# Fitting a Minibinder to a Thioesterase Domain

The starting design is a 63-residue minibinder that lays four strands across the helices of its target, a thioesterase domain-containing protein from Nocardiaceae. All structures here are computed, and the effect of each mutation is inferred from the modelled interface rather than measured.

Target sequence: MGQSERVLMSLRALRQMAPWRAGRGPVRADTTVTWFRVAPSDLDVLLHMNNGRYLSILDAGRVDMFVRGGLWTALRREGWHPVVAAQSITYIASLTFWTRFSVTTRLLGFDTKNAYLEQTFDAGGRICASAVVALRILDGEGRSVPSARVRDLFDPAAVPALVDDRDIPLGRRTQHDVVTTFDGP

Starting binder: LKLKDFERLNKPLVSHSRDPDGDPYTLTVFIAKDPDGDPYTIIIIDPPDDPDGDYFVVFIKLQ

Predicted starting complex, target first:
Amino acid sequence: MGQSERVLMSLRALRQMAPWRAGRGPVRADTTVTWFRVAPSDLDVLLHMNNGRYLSILDAGRVDMFVRGGLWTALRREGWHPVVAAQSITYIASLTFWTRFSVTTRLLGFDTKNAYLEQTFDAGGRICASAVVALRILDGEGRSVPSARVRDLFDPAAVPALVDDRDIPLGRRTQHDVVTTFDGP
Amino acid sequence: LKLKDFERLNKPLVSHSRDPDGDPYTLTVFIAKDPDGDPYTIIIIDPPDDPDGDYFVVFIKLQ
């Protein structure tokens, strides 16, 4: 019974395995630290970090945050899914000398359409890369879910802040272009 | 699309985490191409000691 071909059933099983799968647990998006350890035999992974790998690790950090806070299950229950509307990454220092690094993911808040997250790579006690990510939540028909409805999923004591997209530096121009592309048929 | 249809492009990285109940799980992340050559982040969420061996796969298109 436990086979890779049960992927869709496995997503339903995740919904059933945690308190949030009953739709009664609080949803939170607390700052999350996701640790990755690289075995000595695999240190070449860090030597060959390219842009795509950085982005994929950022994706994992966001999934970790969503699972830990119950948001992943709540979105799946609604038939909603997140997409990256825009992202920007700044490379500060190399990860090549570390066998362990982390990604910290912090939810900055919502404007009317997007969630904004800050993510940082940290190794050896320093920030090695920093990113800002705009996520859009889509329904099962690919339409944008208003952020107010997404915010309604949250524990009332932990509702994410509203932010002005003009205060998110690089994402304003990029988000506009990407939003137009994603919204267009 | 099923996981078997993707061609893995890099070595996986693994992280250990805990769900809201405090139960452990692992995340395995790598990049793969679908049959059309489009790149994805693949994330496998694997709770340990599942008697059915179930795991969950998340597909995130990179571009």

The binder's first strand tucks L13 among target F36, V45, R53 and I57, while S17 hydrogen bonds to target D64 and R68. The middle strands cover the target helix from G52 to V67, and the fourth reaches target M17, D59 and W72.

Each trial mutates the parent sequence, meaning the best design so far, and is compared with it. Residues belong to the binder unless marked as the target's.

## The outer strands and nearby turns

Trial 1: What do S17N and G53S do?

Prediction: Affinity is lower, and the parent stays. Asparagine loses both of serine's hydrogen bonds, to target D64 and R68, while position 53 has no lasting contact either way. The small hydroxyl probably fits this polar site better than an amide.

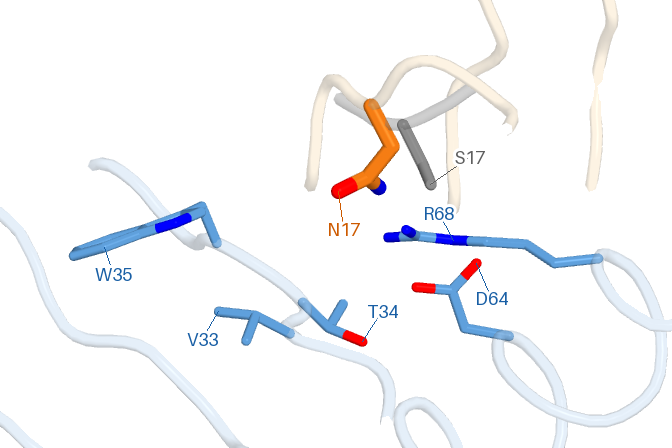
S17N near target W35, D64 and R68, with the old side chain gray, the new one orange and target residues blue. Dashes in these pictures mark polar contacts in a single prediction; the text follows the consensus of the predictions, so the two can differ.

Trial 2: How do L13Q and F56Y fare?

Prediction: The calculation strongly disfavors them. Q13 gives up leucine's largely hydrophobic pocket for a hydrogen bond to target D42, and neighboring N10 and K11 lose hold of target R53. Y56 meets target L14 instead of A13 and M17. The vacated pocket is a plausible cause, though neither mutation is tested alone.

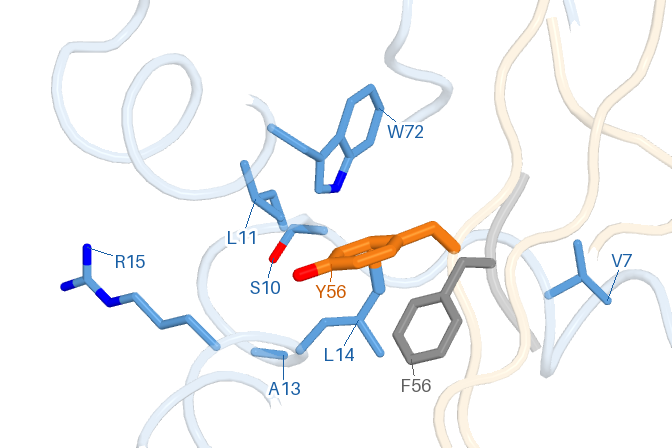
F56Y with target A13, L14 and W72.

Trial 3: What happens with D21L and Y25W?

Prediction: Binding weakens. Tryptophan still lies against target V67 and adds target R68, but lacks the hydroxyl tyrosine offers to target D64. S17 also loses its bond to that aspartate, which may compound the cost. Position 21 remains peripheral.

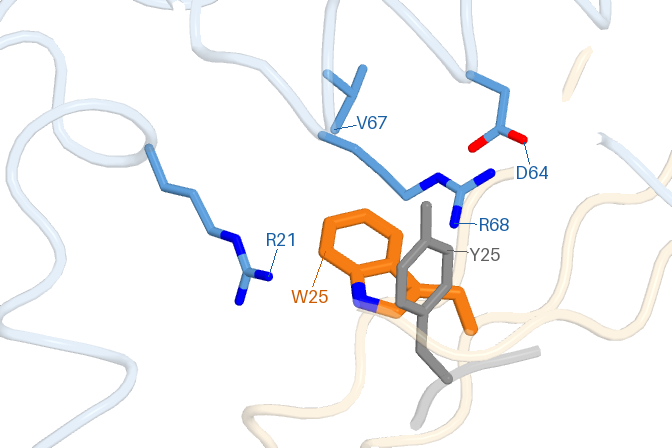
Y25W with target R21, D64, V67 and R68.

Trial 4: What about P20A with D54N?

Prediction: The pair is helpful and enters the parent sequence. The binder resettles, with A20 touching target A22 where proline touched target R68. N54 only grazes target L14 and P19. These modest contacts do not clearly explain the gain.

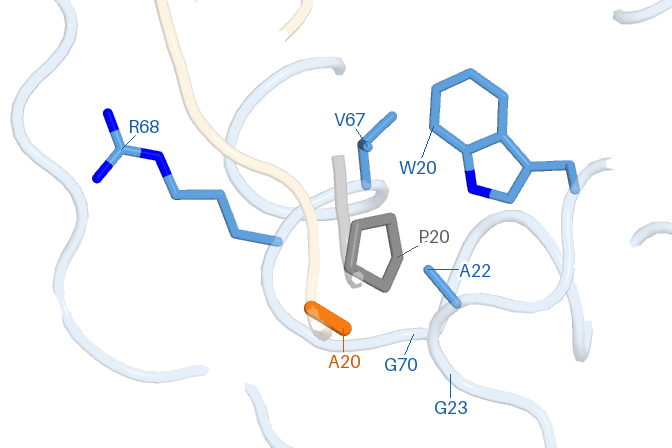
P20A with target A22, V67 and R68.

Trial 5: How do D23R and F56D affect binding?

Prediction: They strengthen it, and both are kept. In the parent, F56 now rests against target W72. Aspartate instead hydrogen bonds to that tryptophan, forms a salt bridge with target R76 and touches target M17. This polar pairing looks the likelier benefit, since R23 gains only proximity to the like-charged target R21, but the effects are not separated.

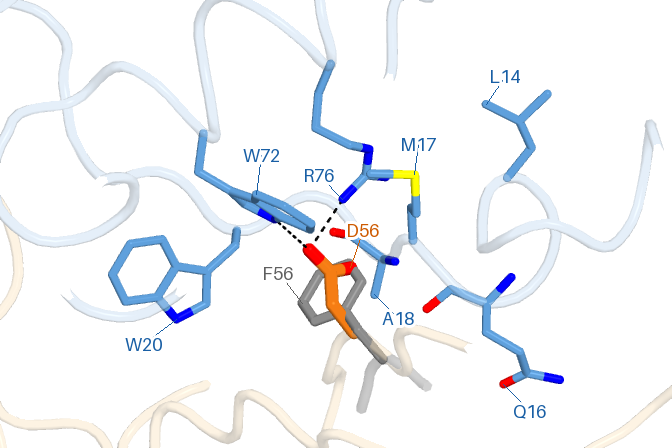
F56D with target M17, W72 and R76.

## Across the sheet

Trial 6: What comes of V14I and T28I?

Prediction: Affinity is much lower. I14 gains a backbone hydrogen bond to target R37, and position 28 stays out of contact. As the binder moves, however, V29 leaves target F36 and I31 leaves target G52. That lost packing may outweigh the new bond, though the size of the drop is hard to explain.

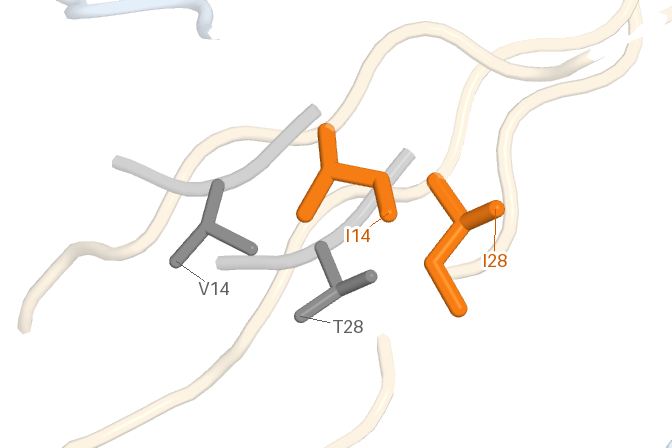
V14I and T28I, with no target residue near enough to show.

Trial 7: How does the design respond to S17P and D56M?

Prediction: Binding is greatly diminished. Proline touches target D64 but cannot make serine's hydrogen bonds, and it generally suits strands poorly. Methionine leans on target W72 without aspartate's hydrogen bond or its salt bridge to target R76. Two polar attachments disappear together, so either could be responsible.

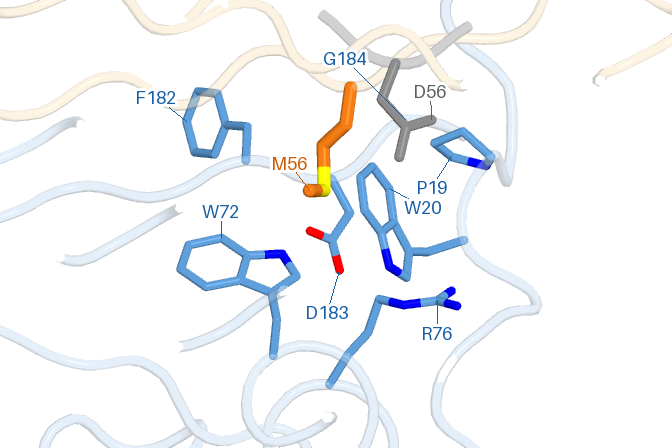
D56M with target W20, W72 and R76.

Trial 8: What follows from S17Y and D19L?

Prediction: The combination is very harmful. Y17 reaches the backbone of target V33 and W35, trading away serine's hydrogen bonds to target D64 and R68. L19 loses aspartate's contact with target W20. The new hydrogen bonds apparently cannot make up for what is lost.

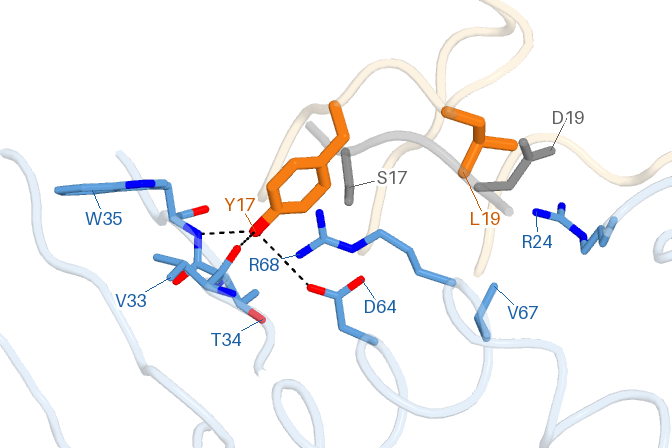
S17Y and D19L with target V33, W35, D64 and R68.

Trial 9: Where do V14A and I45S lead?

Prediction: Binding weakens sharply. In the parent, I45 nestles among target W20, V63, V67 and W72, whereas the small, polar serine holds none of them. Position 14 only skims the target before and after, so uncovering this hydrophobic patch is the likelier cause.

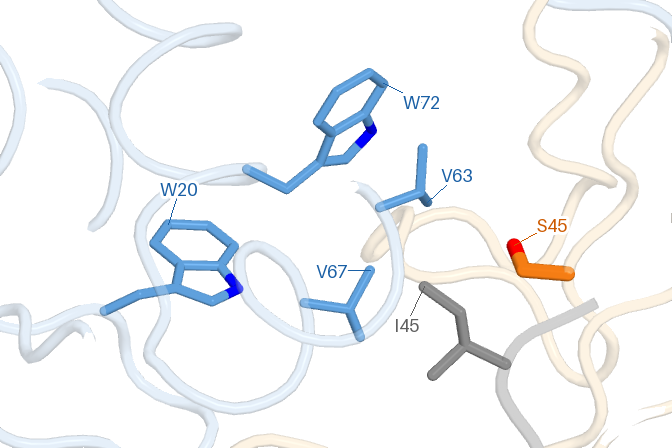
I45S with target W20, V63, V67 and W72.

## The loops and the fourth strand

Trial 10: What do K11L, A20P and P47D do together?

Prediction: The calculation disfavors them. L11 exchanges lysine's salt bridge to target D42 for nonpolar contacts with target V38, F97 and W98. P20 returns to target R68, and D47 pairs with target R21. Meanwhile I31 loses target G52 and S56, and T41 its bond to target D59, suggesting that gains at the rim come at the center's expense.

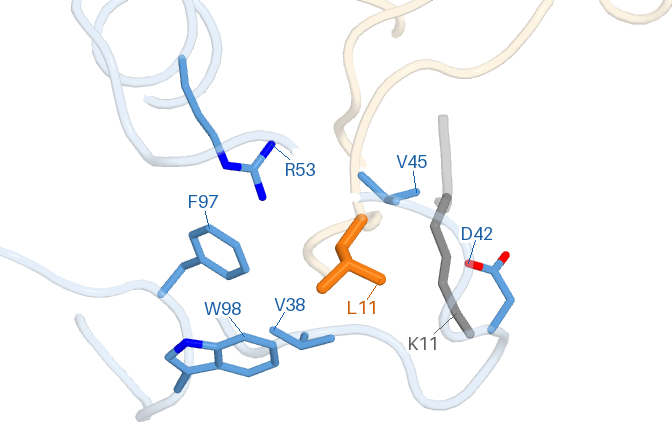
K11L with target V38, D42, V45, F97 and W98.

Trial 11: How do L1M, D52N and I60T fare?

Prediction: Affinity is higher, and all three join the parent sequence. I60 merely presses against target D59, while threonine gives that carboxylate a hydrogen bond. T41 switches its own bond from target D59 to target S56. M1 has no lasting contact and N52 only brushes target R15, so the polar match at position 60 is the most visible explanation, though unproven.

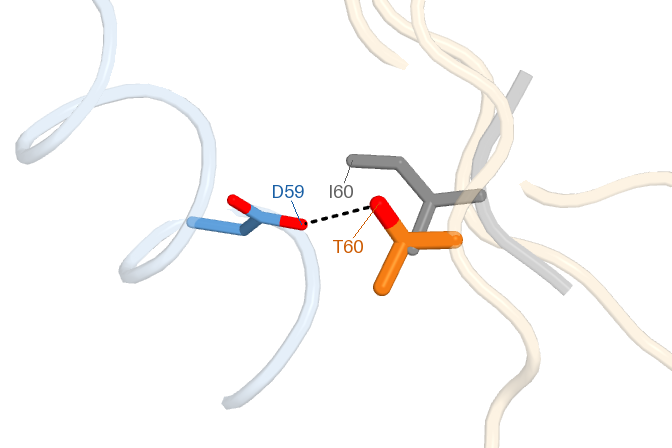
I60T beside target D59.

Trial 12: What is the effect of F30V and D56K?

Prediction: They diminish binding severely. Lysine still touches target W72 and R76, but the hydrogen bond is gone and like charges now meet where the salt bridge was. V30 loses a glancing contact with target R53, and L13 slips off target F36 and R53. Charge repulsion plausibly contributes to this wider disturbance.

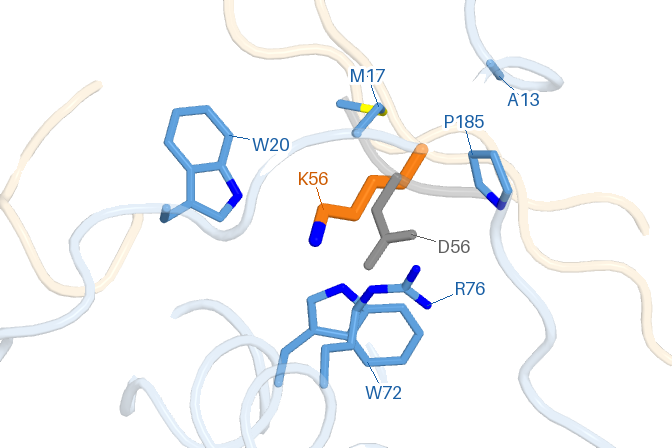
D56K with target W20, W72 and R76.

## The first strand's pocket and the interface rim

Trial 13: What happens with K4R, L13V and Y25L?

Prediction: The set is strongly disfavored. The shorter V13 keeps target F36 and finds target F101, but loses target V45, R53 and I57. L25 cannot make tyrosine's hydrogen bond to target D64. Position 4 touches target E5 either way, which points toward the other two mutations.

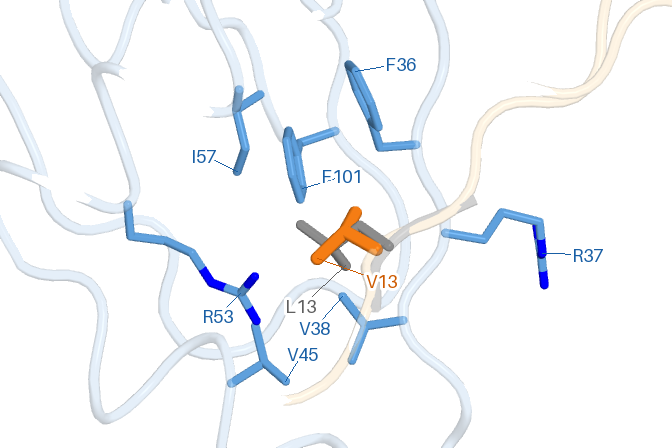
L13V with target F36, V45, R53, I57 and F101.

Trial 14: What about F6H and D19S?

Prediction: Affinity is lower. Position 6 stays off the target, and position 19 only grazes target V67 and R68 in either form, so their own contacts offer no explanation. The cost may be indirect, as I31 parts from target G52 and I45 from target W20.

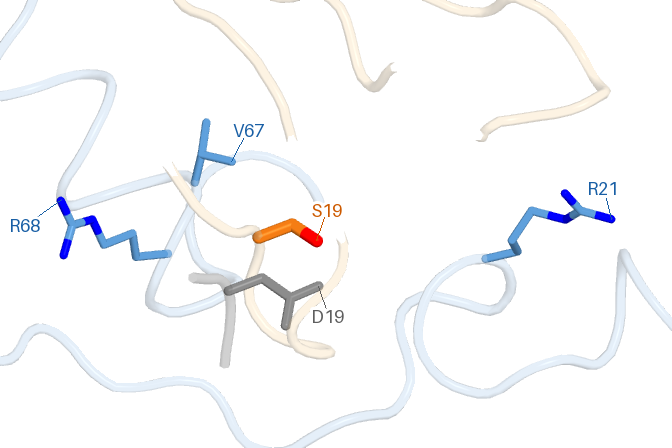
D19S with target R21, V67 and R68.

Trial 15: How do K4R and R23D play out?

Prediction: They weaken binding greatly. Restoring D23 removes a positive charge near target R21 and R24, which might seem useful, but also removes arginine's packing against target R21. R4 loses target E5, and N10 and K11 lose their hydrogen bonds to target R53. Simple charge matching does not account for this result.

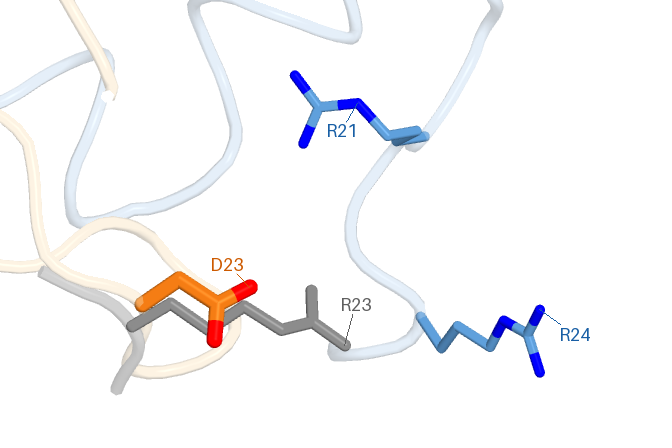
R23D with target R21 and R24.

Trial 16: What do M1Q and L13I change?

Prediction: They are harmful. Position 1 remains out of contact, and isoleucine meets the same target residues as leucine: F36, V45, R53 and I57. Branching closer to the backbone may seat the strand differently, and I43 does lose target V63, but the cause is uncertain.

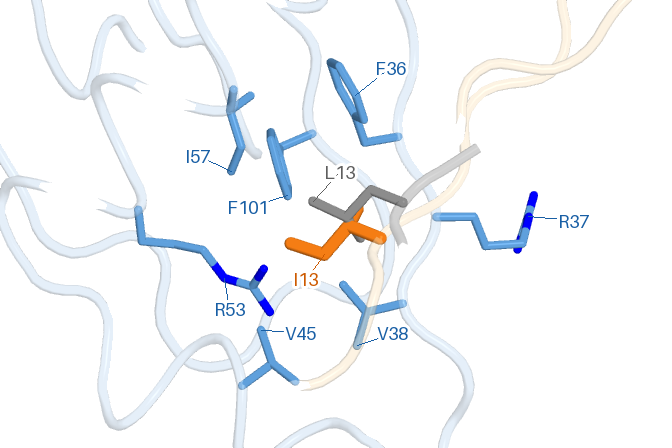
L13I with target F36, V45, R53 and I57.

Trial 17: What results from G53M and L62M?

Prediction: The pair is harmless but brings no clear gain, so the parent stays. M53 gives up glycine's backbone hydrogen bond to target R15 and only brushes target R76. M62 settles against target G52 as I31 leaves it. These exchanges may roughly cancel.

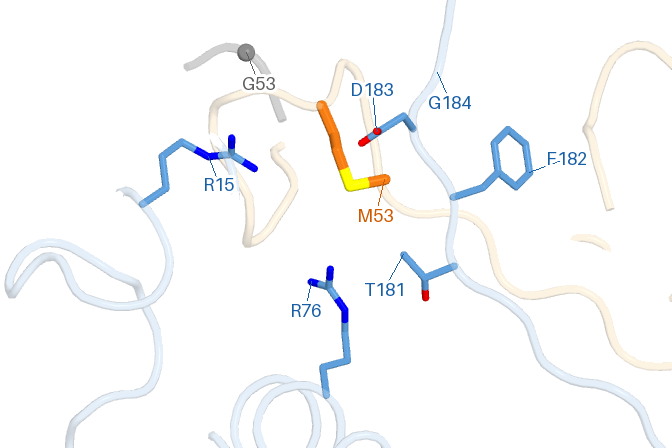
G53M near target R15 and R76, with the old binder laid onto the new pose.

Trial 18: How does the design respond to R8F and D56E?

Prediction: Binding diminishes, and neither is kept. Glutamate preserves the hydrogen bond to target W72 and the salt bridge to target R76, while F8 gains target L8. Yet N10 loses target R53 and V29 loses target A60. Either the longer acid or the new ring could be responsible.

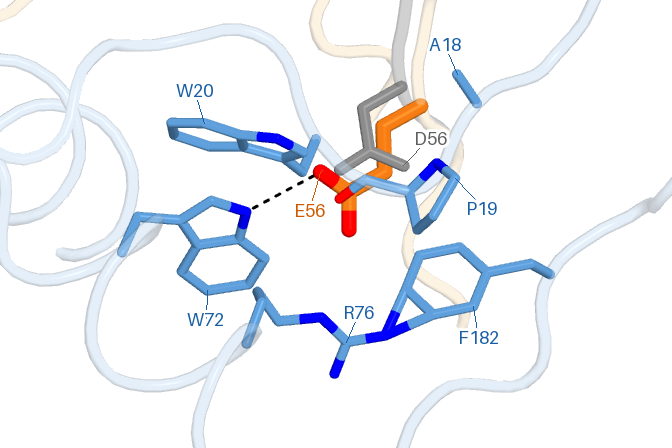
D56E with target W20, W72 and R76.

## The whole interface

The best design comes from trial 11 and carries L1M, P20A, D23R, D52N, D54N, F56D and I60T. Its interface is modelled with confidence, and its predicted affinity is much higher than the starting design's.

Final binder: MKLKDFERLNKPLVSHSRDADGRPYTLTVFIAKDPDGDPYTIIIIDPPDDPNGNYDVVFTKLQ

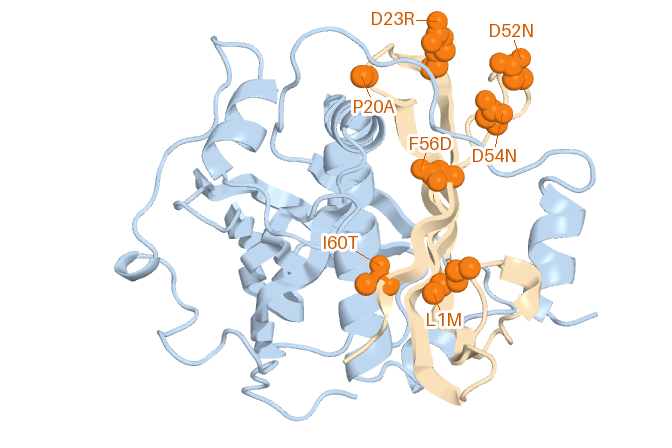
The final complex, with the target pale blue, the binder pale orange and side chains that differ from the start as orange spheres.

Because mutations always come in groups here, preferences at single positions are inferences. The predictions favor two hydrophobic anchors: leucine at 13, among target F36, V45, R53 and I57, and isoleucine at 45, against target W20, V63, V67 and W72. Between them, L27, V29, I31 and I43 cover the target helix, though they are never varied.

Around that core, the calculation favors closely fitted polar groups: serine at 17 for target D64 and R68, tyrosine at 25 for target D64, threonine at 60 for target D59, and aspartate at 56 for target W72 and R76. It also favors keeping K11 by target D42 and, for less obvious reasons, R23.

The predictions argue against polar or beta-branched residues at 13, a small polar residue at 45, proline or larger side chains at 17, and a positive charge at 56. New contacts at the rim are not expected to help if they cost the central packing or the hold on target R53.